# Designing a minibinder against a DUF3850 domain-containing protein

Target, a DUF3850 domain-containing protein from unclassified Caudoviricetes: MLTLNIKEKYLLPILDGDKTFEIREKRDRNFHVGQYICLKHTASEVVNHKNVIINTMLIIKIKYITNYAQKPDYVVFSFDKVGDVMTELEEIKHD

Starting binder, 90 residues: MSEKEEKEELLSRAKEFLKKLKEEYAKGEVKLSDRDKYFHQRYILLILKALGVDIKVIFEIMEKVSKIKSVEEAIETLEFGVEKLEEKIK

The site combines a helical patch of the target (Glu8, Leu12, Leu15, Asp16) with strands and loops bearing exposed hydrophobic residues (Val47, Val52, Ile54, Val85, Leu89) and acids (Glu45, Asp84). The starting binder meets it mainly through helix 2, with help from helix 3.

All structures and binding changes here are computed predictions, not observations. Each mutant is made from, and compared with, the best binder so far, called the incumbent.

## R35L + R42I

This mutant ranks far lower than the start. Both helix 2 arginines formed salt bridges, Arg35 with target Asp16 and Arg42 with target Glu45. Aliphatic side chains cannot pair with these acids, and the mutant has no reliable docked position.

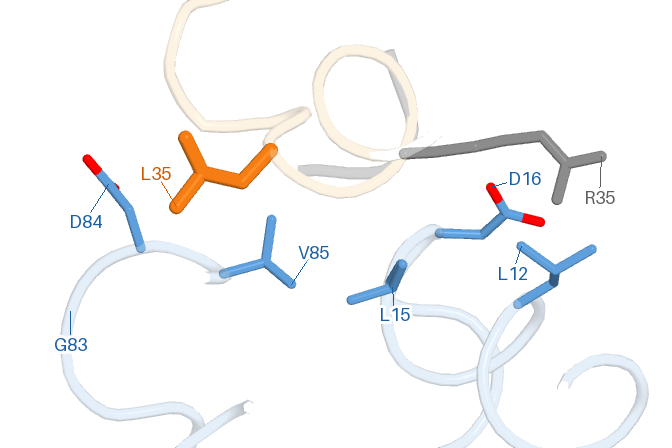
R35L overlaid on the earlier pose near target Leu12, Leu15 and Asp16, with the old side chain gray, the new orange and the target blue. The close-ups each come from a single predicted structure, whose polar contacts are dashed; the text goes by what most predictions agree on, which may be fewer bonds.

## R35N + K37W

Predicted binding is weaker. Arg35 loses its charge again, along with Lys37, the helix 2 partner of target Asp84. The resulting pose is too uncertain for new contacts to be read.

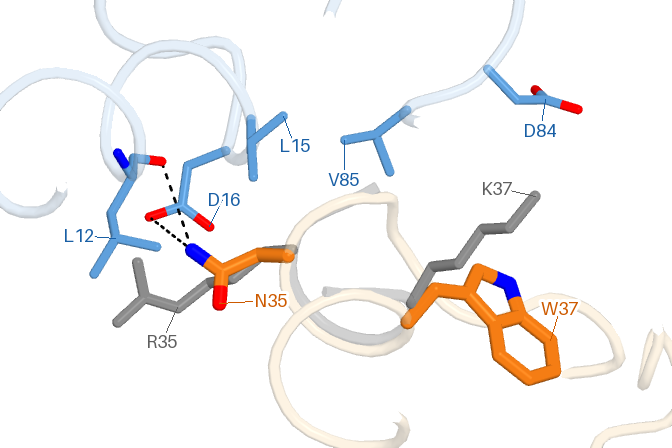
R35N + K37W with target Leu12, Asp16, Asp84 and Val85.

## R35V + Y38T

The pair is predicted to be severely damaging. Tyr38, on helix 2, lay against target Leu12, Leu15 and Thr56 and hydrogen-bonded to Glu8. Two short, branched residues probably cannot cover this patch, though no dependable pose emerges to check.

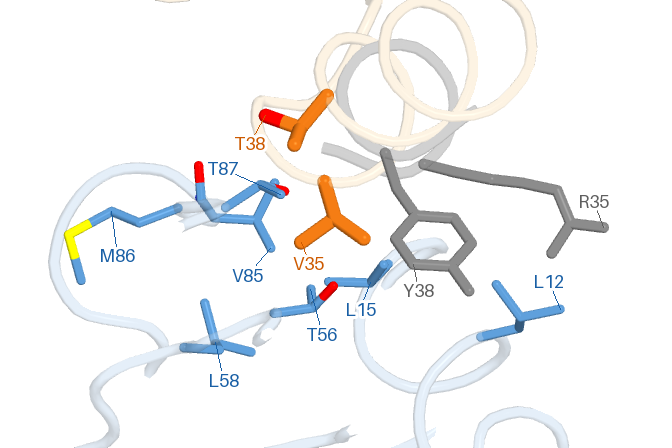
R35V + Y38T overlaid on the earlier pose near target Leu12, Leu15 and Thr56.

## E3I + K49N

The modelled interaction gets much stronger, and this mutant becomes the incumbent. On helix 1, Glu3 had no stable contact, whereas Ile3 rests against target Asn48 and His49. On helix 2, Asn49 gives up lysine's salt bridge to target Glu45 but keeps Val47, reaches Leu89 and makes a backbone hydrogen bond to Asn48. The binder shifts, so both mutations may help it settle against this loop.

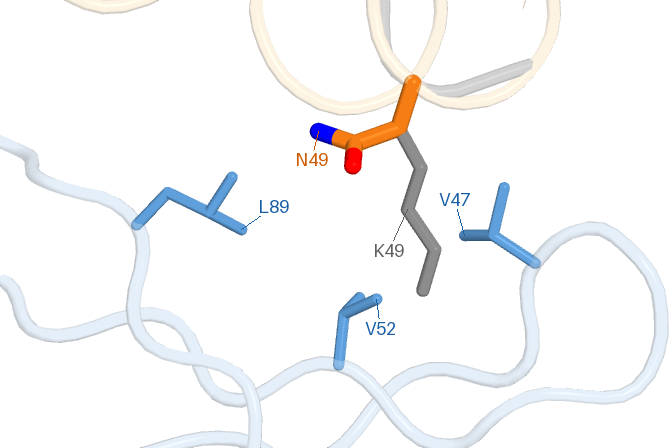
K49N with target Val47, Val52 and Leu89, the old binder overlaid on the new pose.

## L46M + K69A

This combination underperforms badly in silico. Leu46 on helix 2 touched target Glu45 and Ile54, and the loop residue Lys69 paired with target Asp84. Neither replacement holds a contact, so packing and charge pairing disappear together.

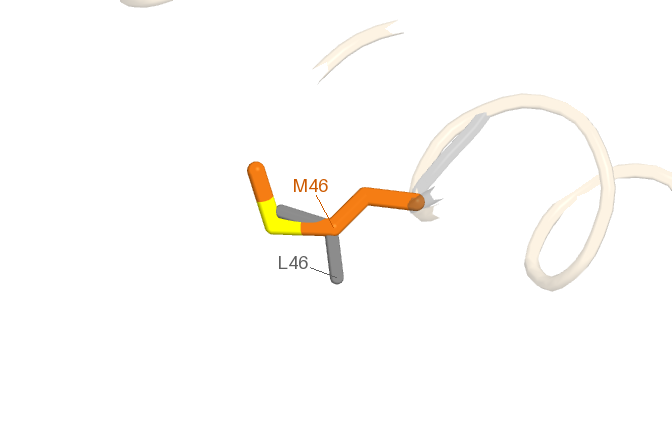
L46M, with no target residue near enough to draw.

## E6D + S66Q

Predicted binding falls sharply. Glu6 on helix 1 hydrogen-bonded to the backbone of target Asn48 and His49; aspartate, one carbon shorter, apparently cannot reach. On helix 3, Gln66 only grazes target Met86, which serine had packed against.

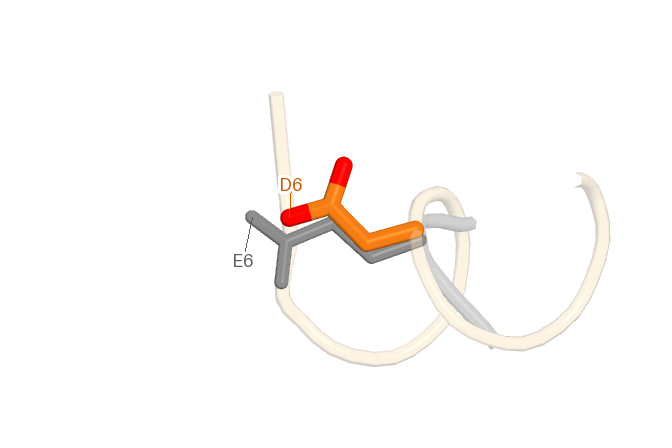
E6D, with no target residue near enough to draw.

## I58M + K69R

The mutant ranks much lower. On helix 3, Met58 touches target Val47 instead of Leu89, and binder Ile55 also loses Leu89. Arg69 preserves the salt bridge to target Asp84, so disturbed packing is the likelier cause.

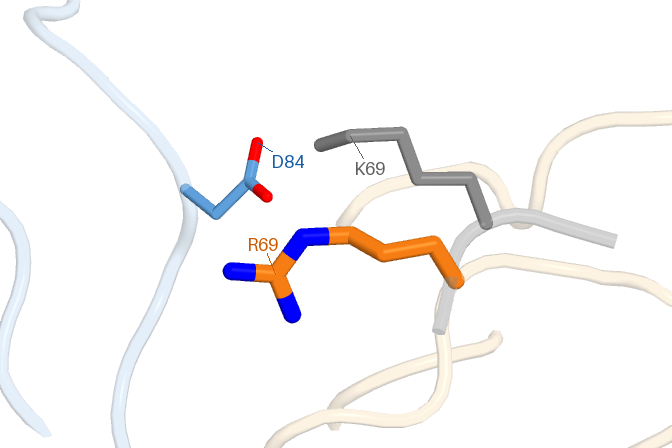
K69R with target Asp84.

## Y38L + R42V

The modelled interaction becomes far weaker. Leu38 keeps target Leu15 and Thr56 but loses Leu12, His41 and the hydrogen bond to Glu8. Val42 abandons arginine's bridges to target Glu8 and Glu45. Both replacements seem too short and nonpolar for this mixed surface.

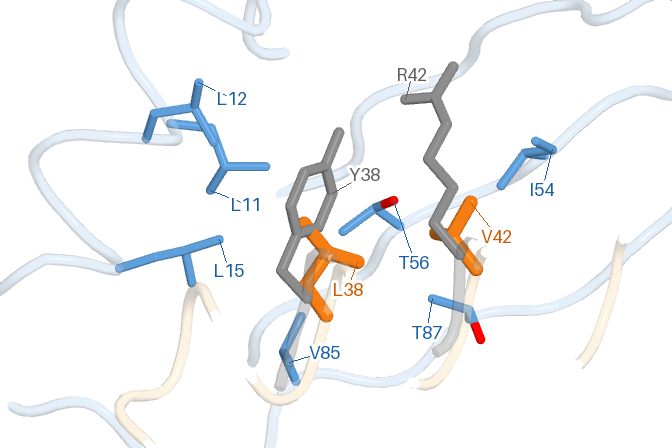
Y38L + R42V with target Leu12, Leu15, Thr56 and Thr87.

## Q41R + N49V

This pair is predicted to be advantageous and is carried forward. Val49 fits among target Val47, Val52 and Ile92, a hydrophobic cluster that should suit it better than asparagine, and retains the backbone bond to Asn48. On helix 2, Arg41 still lies against target Thr87 but loses glutamine's hydrogen bonds to Val85 and Thr87.

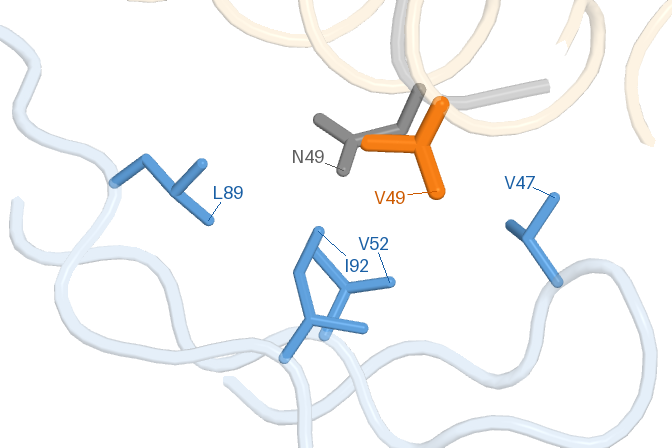
N49V with target Val47, Val52, Leu89 and Ile92.

## R41Q + I75V

These mutations are predicted to be tolerated, with no clear gain, and the incumbent stays. Gln41 recovers its hydrogen bonds, while position 75 on helix 4 makes no lasting target contact. Since reversing Q41R changes so little, N49V probably supplied the preceding gain.

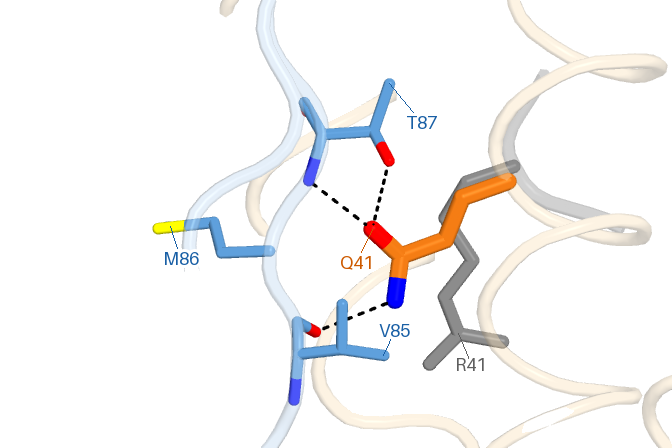
R41Q with target Val85, Met86 and Thr87.

## R35F + Y38Q

The mutant ranks far below the incumbent, and its docking is uncertain. Phe35 cannot form a salt bridge with target Asp16, and Gln38 lacks the ring that covered target Leu12 and Leu15. Either loss could be responsible.

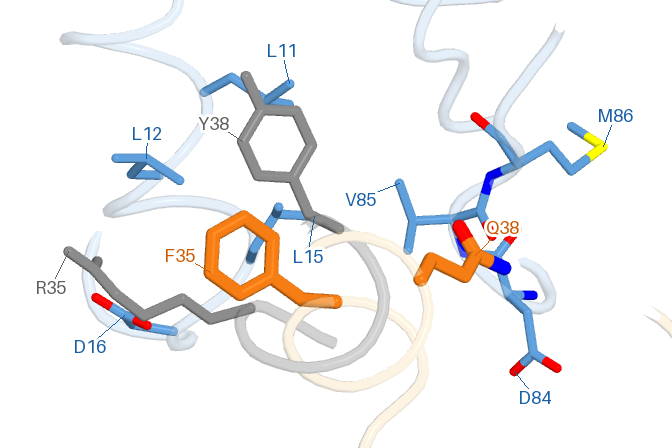
R35F + Y38Q overlaid on the earlier pose near target Leu12, Leu15 and Asp16.

## K37L + I55N

Predicted binding weakens. Leu37 still touches target Val85 but forfeits the bridge to Asp84. On helix 3, polar Asn55 leaves target Leu89 and merely brushes Ile92, a plausible second cost.

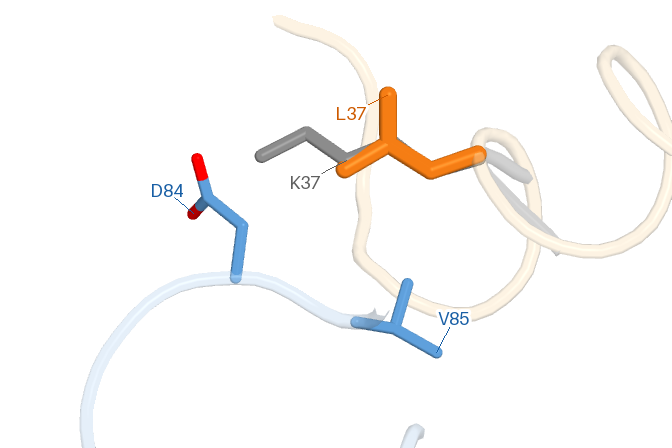
K37L with target Asp84 and Val85.

## R41E + A50K

This pair is predicted to be highly damaging. Glu41 hydrogen-bonds to target Thr87 but adds negative charge to an acidic neighbourhood. At position 50 on helix 2, lysine loses alanine's backbone bond to target Asn48. The binder shifts and its Ile3 leaves that loop, perhaps because lysine needs more room.

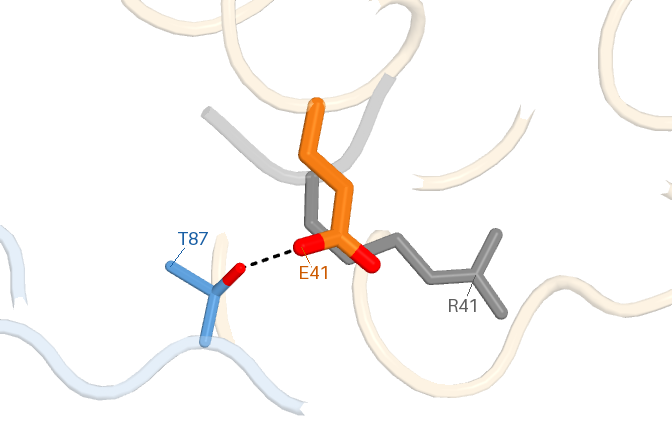
R41E with target Thr87.

## D34A + R42Y

The ranking is essentially unchanged, so the incumbent remains. Ala34 on helix 2 keeps target Leu15, shedding both a salt bridge to Lys81 and a likely repulsion from Asp84. Tyr42 replaces arginine's bridges with a hydrogen bond to target Glu45 and packing on Ala43 and Ile54. Position 42 evidently need not be charged, although the two mutations could offset each other.

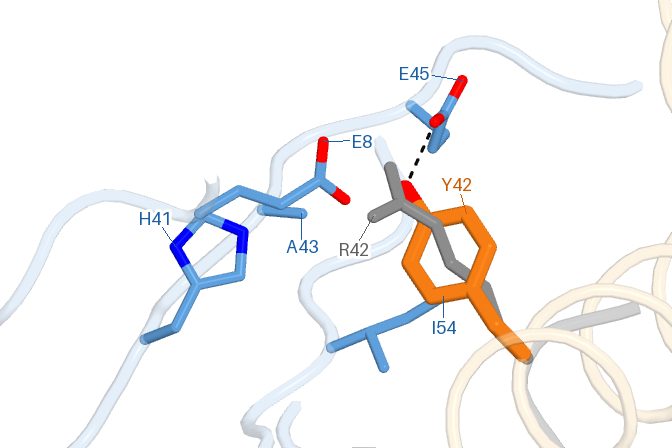
R42Y with target Ala43, Glu45 and Ile54.

## R13H + F39M

The modelled interaction weakens greatly. Arg13 on helix 1 paired with target Glu45, and Phe39 on helix 2 leaned on target Leu12. Neither new residue keeps its contact, and the binder moves, pulling Met1 and Ile3 off target His49.

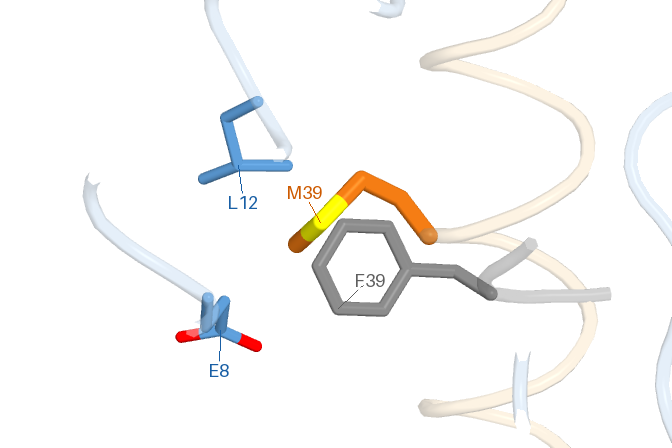
F39M with target Glu8 and Leu12.

## K7Q + F59K

This mutant outperforms the incumbent in silico and replaces it. On helix 1, Lys7 only skimmed target Asn48, whereas the Gln7 amide hydrogen-bonds to it. Position 59 on helix 3 scarcely meets target Leu89 before or after, but neighbouring Ile58 now packs there. The new hydrogen bond is a plausible contributor, though it is not tested alone.

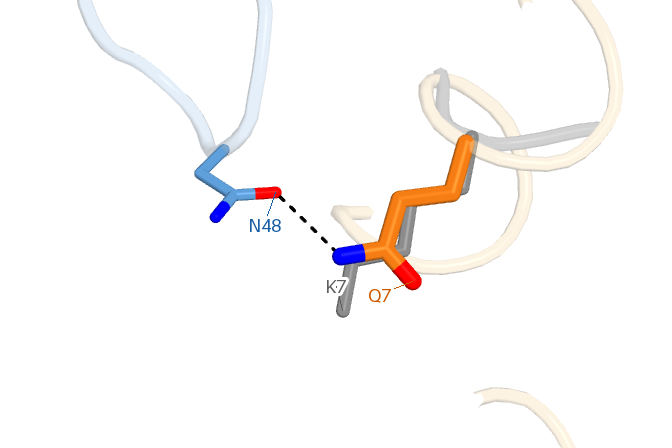
K7Q with target Asn48.

## S2L + A50L

The mutant ranks lower. Leu2, near the binder's N-terminus, loses serine's faint contact with target His49. Leu50 reaches target Val47 but drops the backbone bond to Asn48, while binder Glu6 loses target His49. As with lysine, extra bulk at position 50 may push the loop away.

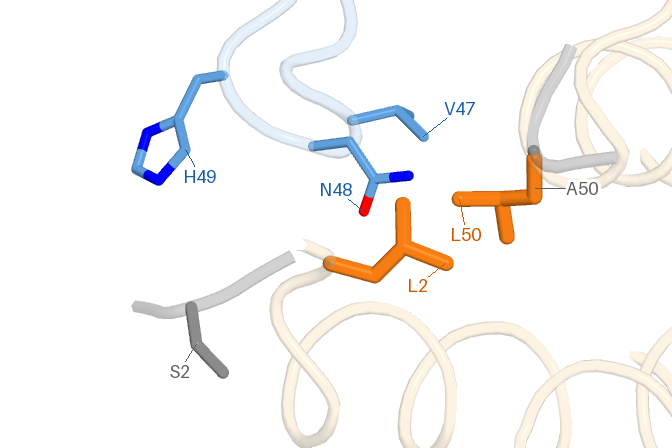
S2L + A50L with target Val47, Asn48 and His49.

## E6H + L45F

Predicted binding is much weaker. His6 loses glutamate's hydrogen bonds to the target loop, as Asp6 did. On helix 2, Phe45 adds target Val52 to leucine's contacts with Ile54 and Leu89, but binder Arg13 loses target Glu45. The added packing apparently does not compensate.

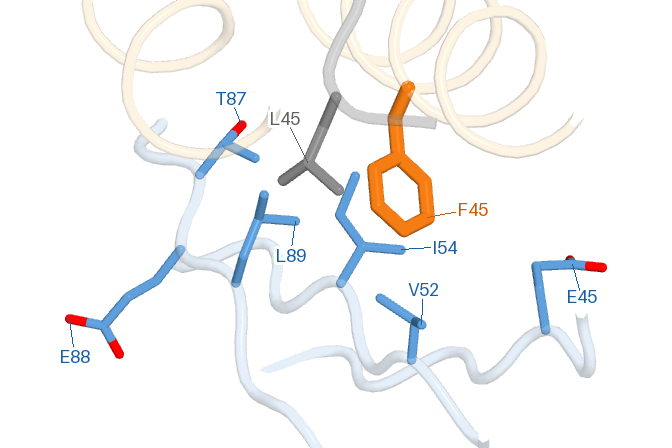
L45F with target Val52, Ile54 and Leu89.

## R42Y + L45K

This mutant underperforms in silico. Tyr42 makes the same contacts as in its earlier, tolerated pairing, which casts suspicion on Lys45. The lysine hydrogen-bonds to target Thr87 but places a charged side chain against hydrophobic Ile54 and Leu89.

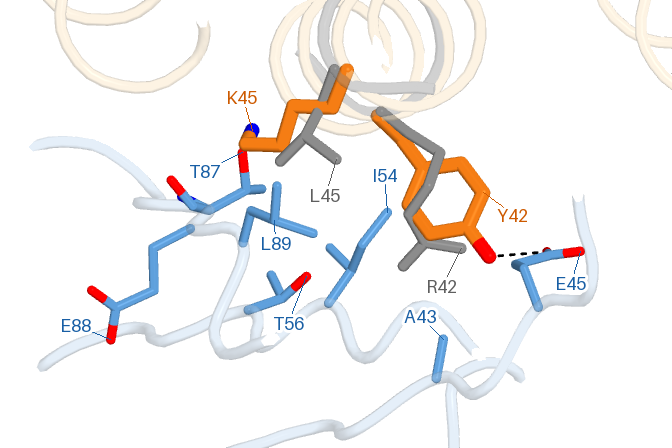
R42Y + L45K with target Glu45, Ile54, Thr87 and Leu89.

## The resulting design

The best design overall carries E3I + K7Q + Q41R + K49V + F59K. It ranks far higher than the start, and its interface is predicted with confidence.

Final sequence: MSIKEEQEELLSRAKEFLKKLKEEYAKGEVKLSDRDKYFHRRYILLILVALGVDIKVIKEIMEKVSKIKSVEEAIETLEFGVEKLEEKIK

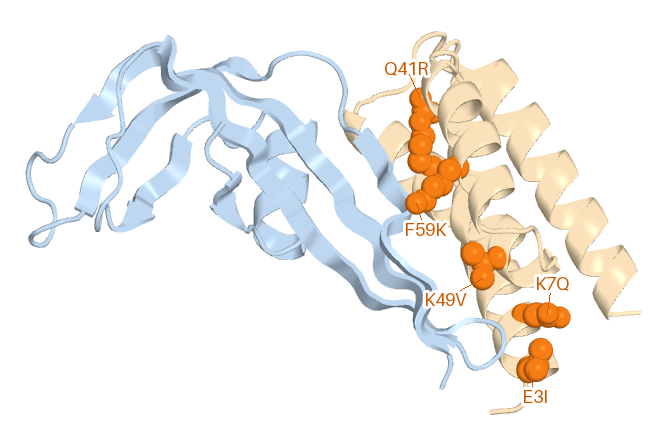
The final complex, with the target pale blue, the binder pale orange and the mutated side chains as orange spheres.

## What this target wants

Because mutations came in pairs, preferences at single positions are inferences. On the target's helical patch, the predictions favor binder Arg35 opposite Asp16, with aromatic Tyr38 and Phe39 covering Leu12 and the tyrosine also bonding to Glu8.

Over the target's strands, they favor aliphatic residues at binder positions 45, 46, 49, 55 and 58, facing target Val47, Val52, Ile54, Leu89 and Ile92. At the target's Asn48–His49 loop, they favor binder Ile3 for packing, Glu6 and Gln7 for hydrogen bonds, and a small Ala50.

The target's acids are matched by positive residues: binder Arg13 at Glu45, and Lys37 and Lys69 at Asp84. Binder position 42 appears to accept arginine or tyrosine, both long enough to bond to target Glu45, and position 41 arginine or glutamine.

The predictions argue against removing Arg35 or Tyr38, replacing Glu6 even with aspartate, and enlarging Ala50. They also disfavor aliphatic residues at 42, an acid at 41, and polar or charged residues at 45 and 55.